The target is large ribosomal subunit protein bL17 from Ehrlichia ruminantium.

Target sequence: MRHRVAHRKFSRTSAHRISMLLNLSISLIKHERITTTLPKAKELRPYVEKLITIGKVYREKNLVYGKRLLISKLKNIDATDKLIDVLSVRYKSRNGGYTRIMKNGFRKGDCAPIAIIELVDRQIVSQS

Starting minibinder sequence: GLSTKEKIKILKKIAKIIKKIYPKVSDPEIKELLEDAILIVEHAIFDLVFEEIEEEKAEEEEQ

The predicted pose of the binder on its target:
């Protein structure tokens, strides 16, 4: 069930928000655990989980197309390779729920709520 | 209406057309708007690809 969005505008703020989500997604894929504000973590979660789902499906369905699609979206080859080669394999048997959000207090200056967002099962193969 | 696959196909054509016009525009403010438009269209395509996956998944589960 979704409510009508009455005030959506075609603006630079929308493009900037999309770009921010892409950058946060790349960081989460690479580091598997990041700290950000709680609202950003909540917005980021569905976005990253869609990326993982796409990677899982197209790794099996059409690897070449999947890589091309994700590179075009993320504009980051290293993040795409990890998403397909590592995360898609890690979550092969899991149906969603690839991330966890933990509240982590408030930022002192403006009291913004802080959260940690991380990938579940993130220690499958030890890397230093 | 249009199917999810048809929406993706059309939006990809729109993005391609915008990318063809982009180098032909000299006004830097208009170029920035075209860049933003490309980003927004590509984001919509991303959401539709996910929707297509979920539709196919639901159809398989109904068997």
């Amino acid at each position: 069930m979704r409510h009508r969005v009455a005030h959506r505008k075609f603006s630079r703020t929308s493009a900037h928000r999309i770009s921010m989500l892409l950058n946060l997604s790349i960081s989460l894929i690479k580091h598997e655990r990041i700290t950000t504000t709680l609202p950003k973590a909540k917005e980021l979660r569905p976005y990253v989980e869609k990326l993982i789902t796409i990677g899982k499906v197209y790794r099996e369905k059409n690897l070449v197309y999947g890589k091309r699609l994700l590179i075009s979206k993320l504009k980051n080859i290293d993040a795409t390779d990890k998403l397909i080669d590592v995360l898609s394999v890690r979550y092969k048997s899991r149906n969603g729920g690839y991330t966890r959000i933990m509240k982590n207090g408030f930022r002192k200056g403006d009291c913004a709520p802080i959260a940690i967002i991380e990938l579940v099962d993130r220690q499958i193969v030890s890397q230093s | 209406g249009l199917s999810t696959k048809e929406k993706i196909k059309i939006l990809k054509k729109i993005a391609k057309i915008i990318k063809k016009i982009y180098p032909k525009v000299s006004d830097p403010e208009i170029k920035e708007l075209l860049e933003d438009a490309i980003l927004i269209v590509e984001h919509a395509i991303f959401d539709l690809v996910f929707e297509e996956i979920e539709e196919e998944k639901a159809e398989e589960e109904e068997q």

All structures and changes in binding described here are computational predictions, not experimental observations.

The first mutant, D36->N + F46->L, ranks about level with the starting design, which remains the template, the best design so far. Both changes lie in the binder's second helix. The neutral N36 still rests against target A15 but gives up the salt bridge to target R12. F46 lies among target Y47, K50, L51, I54 and K73, whereas the smaller leucine keeps Y47, L51 and I54 and loses the lysines. Target K73 also trades a hydrogen bond with binder H43 for packing against binder E42.

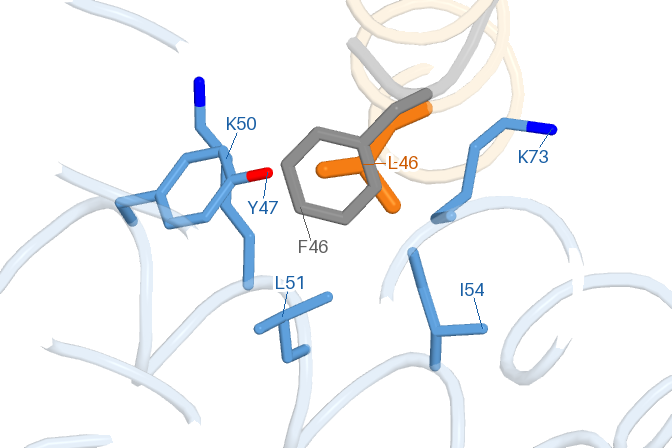
F46->L beside target Y47, K50, L51, I54 and K73, with the old side chain in gray, the new one in orange and target residues in blue. Only one of the repeated predictions is pictured each time, with dashes for its possible hydrogen bonds; some don't hold up in repeat predictions, and the text doesn't count them.

With K12->E + P28->K + A37->G, predicted affinity increases, and this mutant becomes the template. Binder position 12, in helix 1, hydrogen-bonds to target Y65 as either lysine or glutamate, while positions 28 and 37, in helix 2, make no lasting contact before or after. Elsewhere, binder I40 meets target S11, binder E42 gains a hydrogen bond to target S72, and binder L39 eases away from target A15 and I18. An acid may suit this lysine-rich surface better than another lysine, but the three effects cannot be separated.

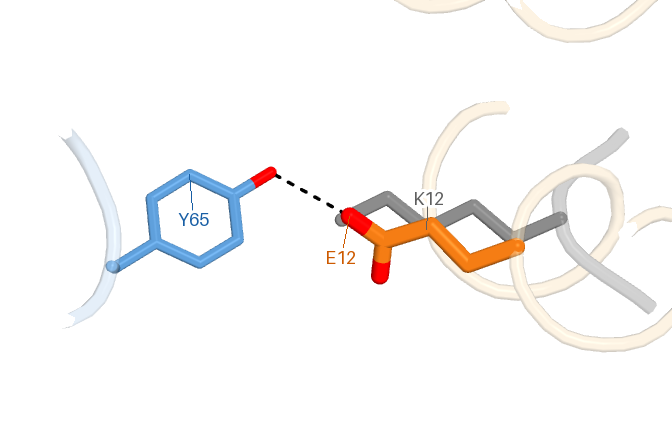
K12->E next to target Y65.

E12->I + E42->W + F46->Q scores far below the template. No reliable bound structure emerges, so only the old contacts offer clues. Isoleucine cannot supply the hydrogen bond to target Y65, tryptophan replaces the acid paired with target K75 with a bulky ring, and glutamine puts a polar amide against target L51 and I54. Any of these could be costly.

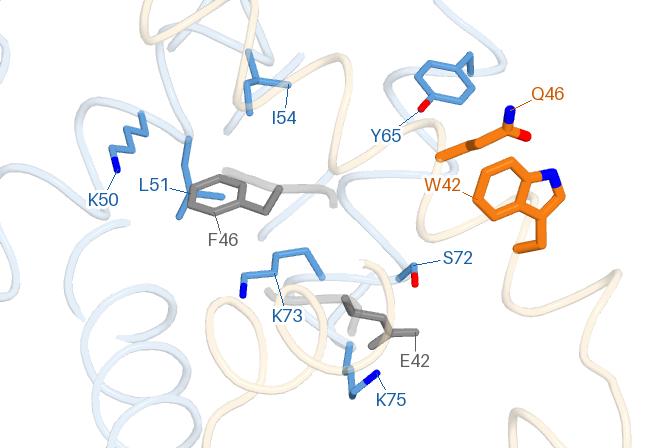
F46->Q and E42->W laid onto the template's pose, among target K50, L51, I54, S72, K73 and K75.

E12->D + K19->H + D36->P + I53->V is computed to be strongly unfavorable, and its placement on the target is uncertain. Proline lacks a backbone NH and probably distorts helix 2 where D36 meets target R12 and A15. Valine shortens the side chain that reaches target I54, V57 and Y58. In helix 1, aspartate may fall short of target Y65, while the replaced K19 only grazes target S72.

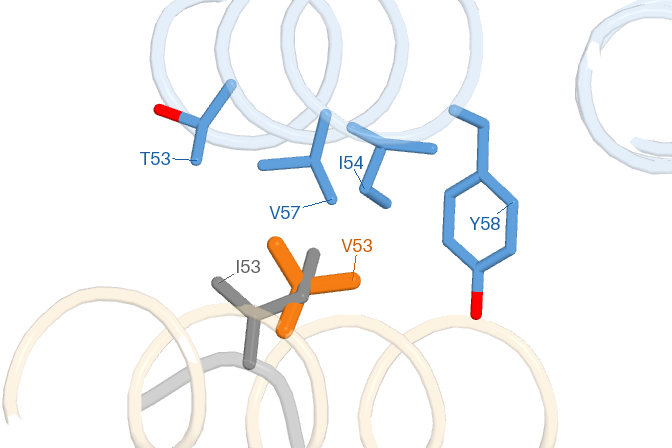
I53->V with target T53, I54, V57 and Y58.

Predicted affinity decreases with E12->Q + L39->F + E42->Q + F50->Y. The glutamines preserve the hydrogen bonds to target Y65 and S72, F39 stays as peripheral as the leucine, and Y50 lies against target K50 and T53 just as phenylalanine does. However, Q42 cannot keep the salt bridge to target K75, and binder V49 loses touch with target Y58. Removing two negative charges near a basic surface plausibly contributes.

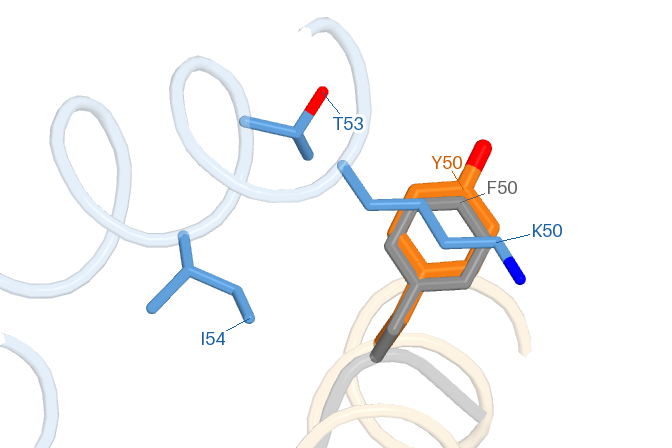
F50->Y beside target K50, T53 and I54.

The mutant I38->F + E42->D + E52->L, altered only in helix 2, ranks far lower and yields no dependable complex. In the template, I38 and E52 merely brush target K75 and Y58, respectively, whereas E42 bonds with target S72 and K75. Aspartate keeps the charge but is one methylene shorter, which may spoil that geometry. The old contacts do not fully explain so large a drop.

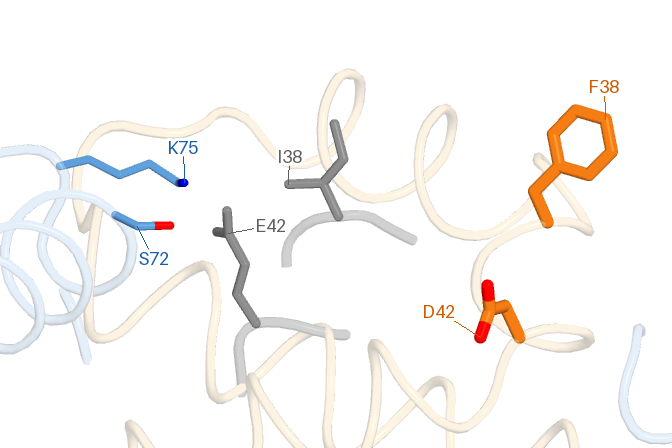
E42->D and I38->F superimposed on the template's pose, near target S72 and K75.

The mutant E42->N + F46->L ranks far higher and becomes the template. Where E42 engages target S72 and K75, N42 hydrogen-bonds to target K73 and lies against it. L46 retains target L51, I54 and K73, releases Y47 and K50, and reaches L69. The surroundings reorganize around target K73: binder I45 packs against it, binder E12 leaves target Y65 to form a salt bridge with it, and binder K19 comes close despite its like charge. Binder H43 loses its hydrogen bond to that lysine, and binder E32 its salt bridge to target R12.

A lysine offers both a hydrocarbon stem and a charged tip, and the new arrangement appears to use both. Since F46->L brings no net gain in the first mutant, the benefit may come from N42 or from the combination on this template.

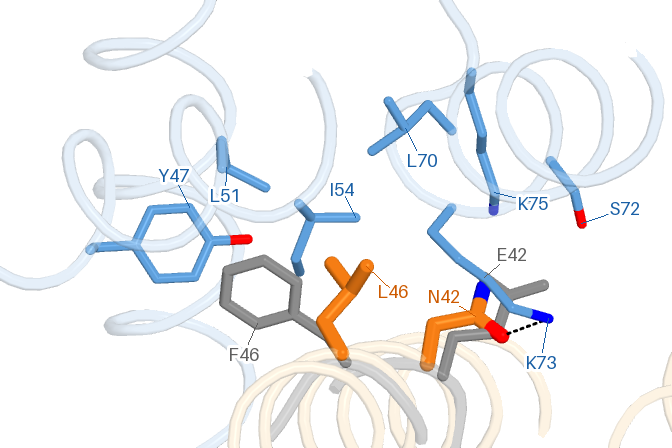
F46->L and E42->N among target Y47, L51, I54, S72, K73 and K75.

D36->N + H43->Y + F50->Y + E51->Q outperforms the template in silico, and all four helix 2 changes are carried forward. N36 keeps target A15 but drops the salt bridge to target R12. Y43 takes over histidine's contacts with target I18 and Y47, Y50 keeps target K50 and T53 while losing I54, and position 51 stays free of the target. The larger ring at 43 may cover its nonpolar patch better, but no new contact accounts for the gain.

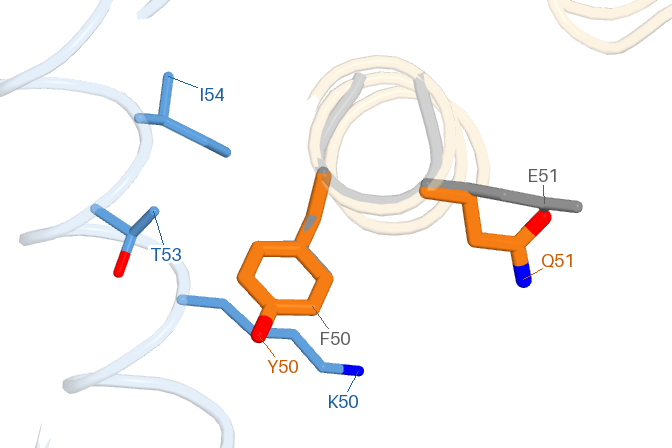
F50->Y and E51->Q, shown with target K50, T53 and I54.

For E12->Q + K19->Y + L46->M + Y50->E, predicted affinity decreases sharply, leaving no trustworthy binding mode. Q12 cannot form the salt bridge to target K73, Y19 replaces a hydrogen-bond donor to target S72, and methionine brings a longer, more flexible chain to target L51 and K73. E50 might seem a good partner for target K50, but it removes the ring that covers that lysine and target T53.

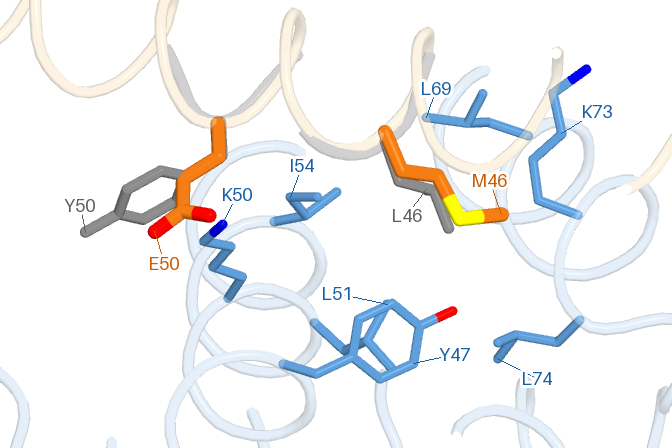
L46->M and Y50->E overlaid on the template's pose, near target Y47, K50, L51, I54, L69 and K73.

I45->R + L46->F + E52->P underperforms by a wide margin in silico and cannot be placed with confidence. Arginine sets a positive charge where I45 leans on target K73, inviting repulsion. Proline probably disrupts helix 2 near target Y58, and phenylalanine, though accommodated in the starting design, may fit the rearranged site at target L51 and K73 less well.

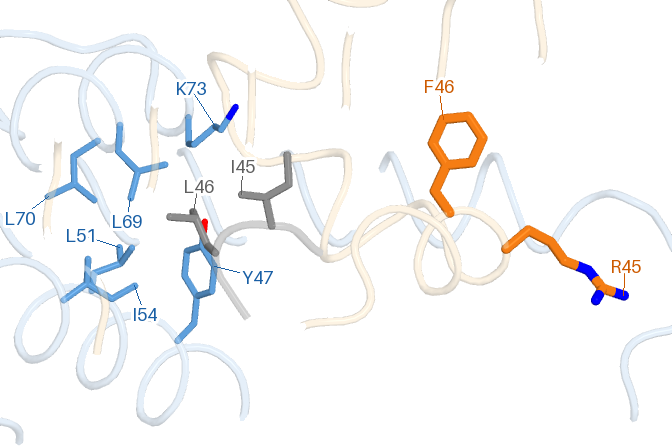
L46->F and I45->R laid onto the template's pose, with target Y47, L51, I54, L69, L70 and K73.

V25->S + E32->Q + E52->N leaves predicted affinity essentially unchanged, and the template is kept. Loop position 25 has no stable contact with either side chain. Q32 loses a faint contact with target R12, and N52 skims target Y58 as the glutamate does. Although binder I40 picks up target F10, these peripheral changes seem to matter little.

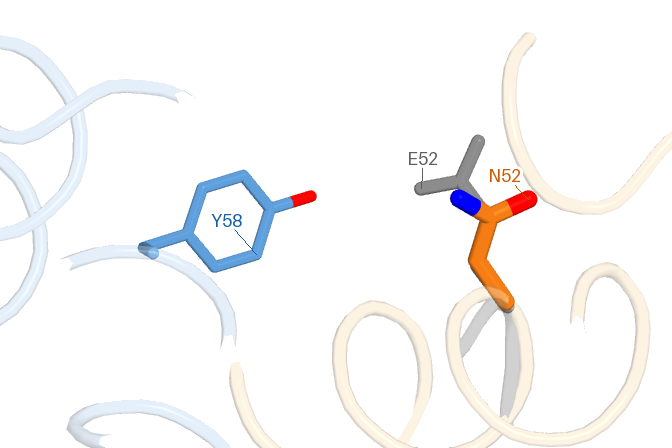
E52->N next to target Y58.

K19->E + D47->M scores on a par with the template and is not adopted. E19 exchanges the hydrogen bond to target S72 and the like-charge approach to target K73 for a salt bridge to target K75. M47 gives up a salt bridge to target K50 and instead packs against that lysine and target Y47, while binder L39 regains target I18. Gains and losses may roughly cancel.

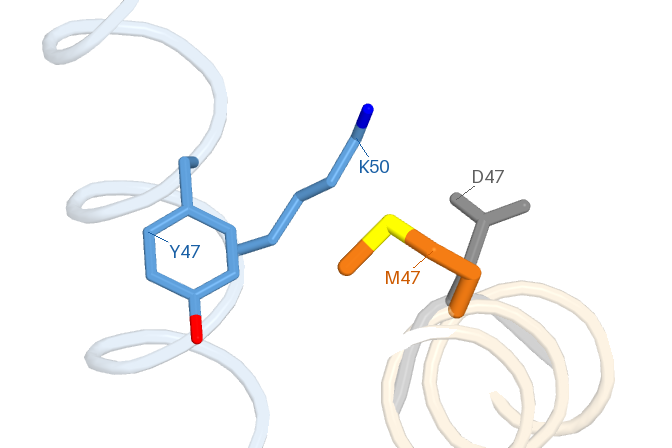
D47->M beside target Y47 and K50.

Y50->D + I53->L is computed to be highly unfavorable, with no well-defined complex. Aspartate is too small and polar to reproduce the ring's packing against target K50 and T53. Leucine is about as hydrophobic as isoleucine but branches differently, and may fit target I54, V57 and Y58 poorly. Either change could be responsible.

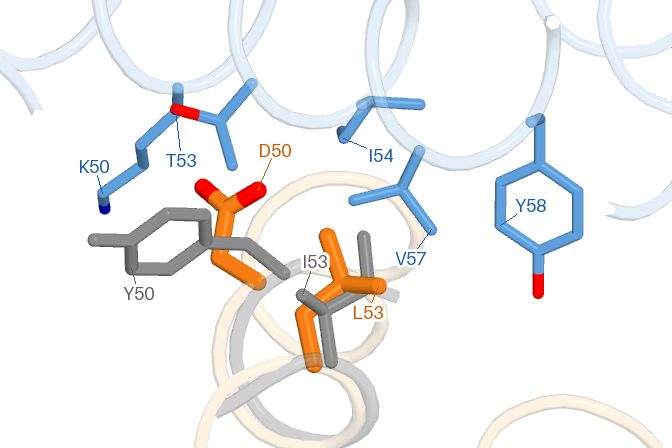
I53->L and Y50->D superimposed on the template's pose, with target K50, T53, I54, V57 and Y58.

The combination L46->F + D47->L + E52->K ranks far below the template, and its bound position is unresolved. It enlarges the side chain facing target L51 and K73, removes the salt bridge to target K50, and reverses a charge near target Y58. Since the D47->M mutant tolerates losing that bridge, crowding at 46 or the added positive charge seems a likelier cause.

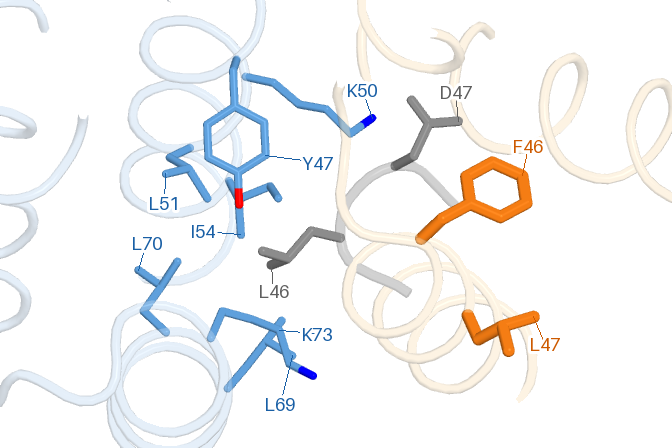
L46->F and D47->L among target Y47, K50, L51, I54, L69 and K73.

A large decrease in predicted affinity follows E32->D + L39->Y + L46->K + D47->E. With no credible structure to inspect, the leading suspect is K46, which would put a positive charge against target L51 and K73. Tyrosine may also crowd target A15, I18, S19 and L22, which L39 touches only lightly. The acid swaps near target R12 and K50 preserve charge but alter reach.

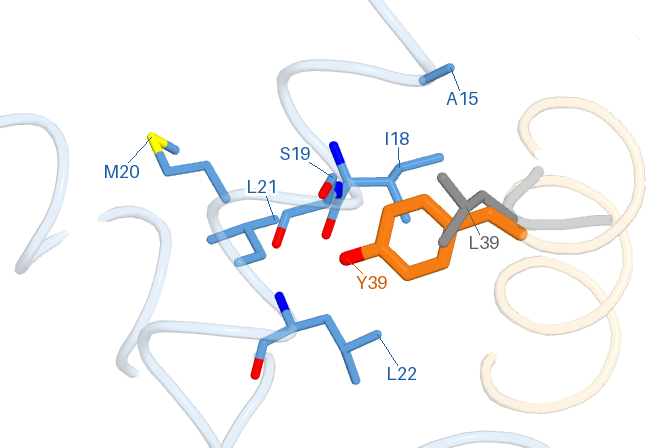
L39->Y overlaid on the template's pose, near target A15, I18, S19 and L22.

K19->E + N36->D is computed to be roughly neutral, so the template stands. E19 loses the hydrogen bond to target S72, removes the like charge near target K73, and this time only grazes target K75. D36 rests on target A15 as asparagine does, without recovering the salt bridge to target R12. Extra negative charge alone is apparently not enough.

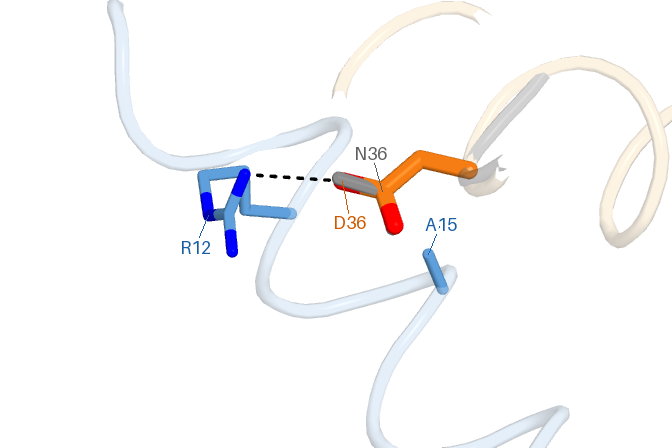
N36->D beside target R12 and A15.

A15->W + D47->Y + Y50->V + I53->E scores far below the template and gives no convincing pose. Binder A15, in helix 1, has no regular target contact, so the effect of tryptophan there is unclear. Y47 in the binder forfeits the salt bridge to target K50, and valine offers less surface to target K50 and T53. Glutamate brings a charge to the hydrophobic patch of target I54, V57 and Y58, probably at considerable cost.

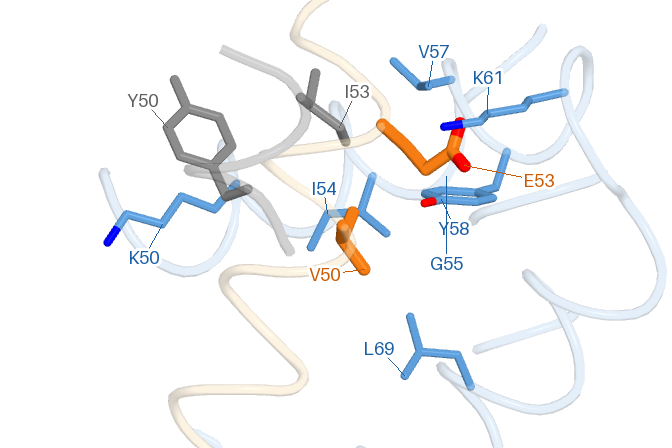
I53->E and Y50->V laid onto the template's pose, near target K50, I54, V57, Y58 and K61.

The best design overall carries K12->E + P28->K + D36->N + A37->G + E42->N + H43->Y + F46->L + F50->Y + E51->Q. It ranks far above the starting design, and its interface is predicted with confidence.

Final sequence: GLSTKEKIKILEKIAKIIKKIYPKVSDKEIKELLENGILIVNYAILDLVYQEIEEEKAEEEEQ

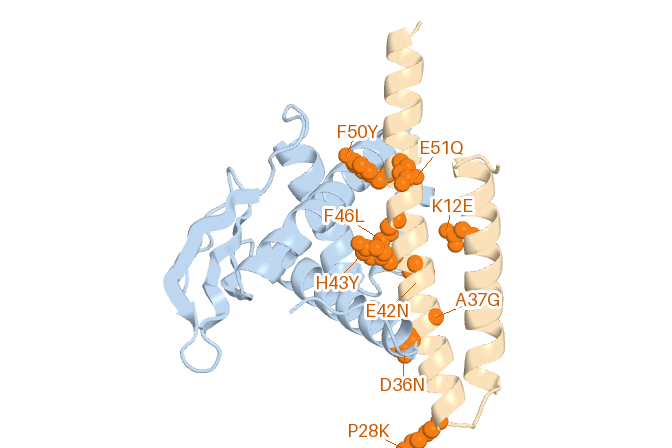
The final complex, with the target in pale blue, the binder in pale orange and side chains that differ from the start as orange spheres.

Against this target, the predictions favor a helix with a largely nonpolar face: binder I40 on target A15 and I18, Y43 on target I18 and Y47, L46 on target L51, V49 on target I54 and L69, an aromatic ring at 50 on target K50 and T53, and I53 on target I54, V57 and Y58. They also favor surrounding target K73 with an acid at binder position 12, a short amide at 42 and aliphatic side chains at 45 and 46. Binder D47 and E56 pair with target K50 and K61, although position 47 appears to accept methionine, and positions 19, 25, 32 and 36 allow some variation.

The features to avoid are inferred from mutants with several changes each: proline within helix 2, positive charge at 45 or 46, a polar residue at 46 or a return to phenylalanine once N42 is present, loss of the ring at 50, and replacement of the isoleucine at 53.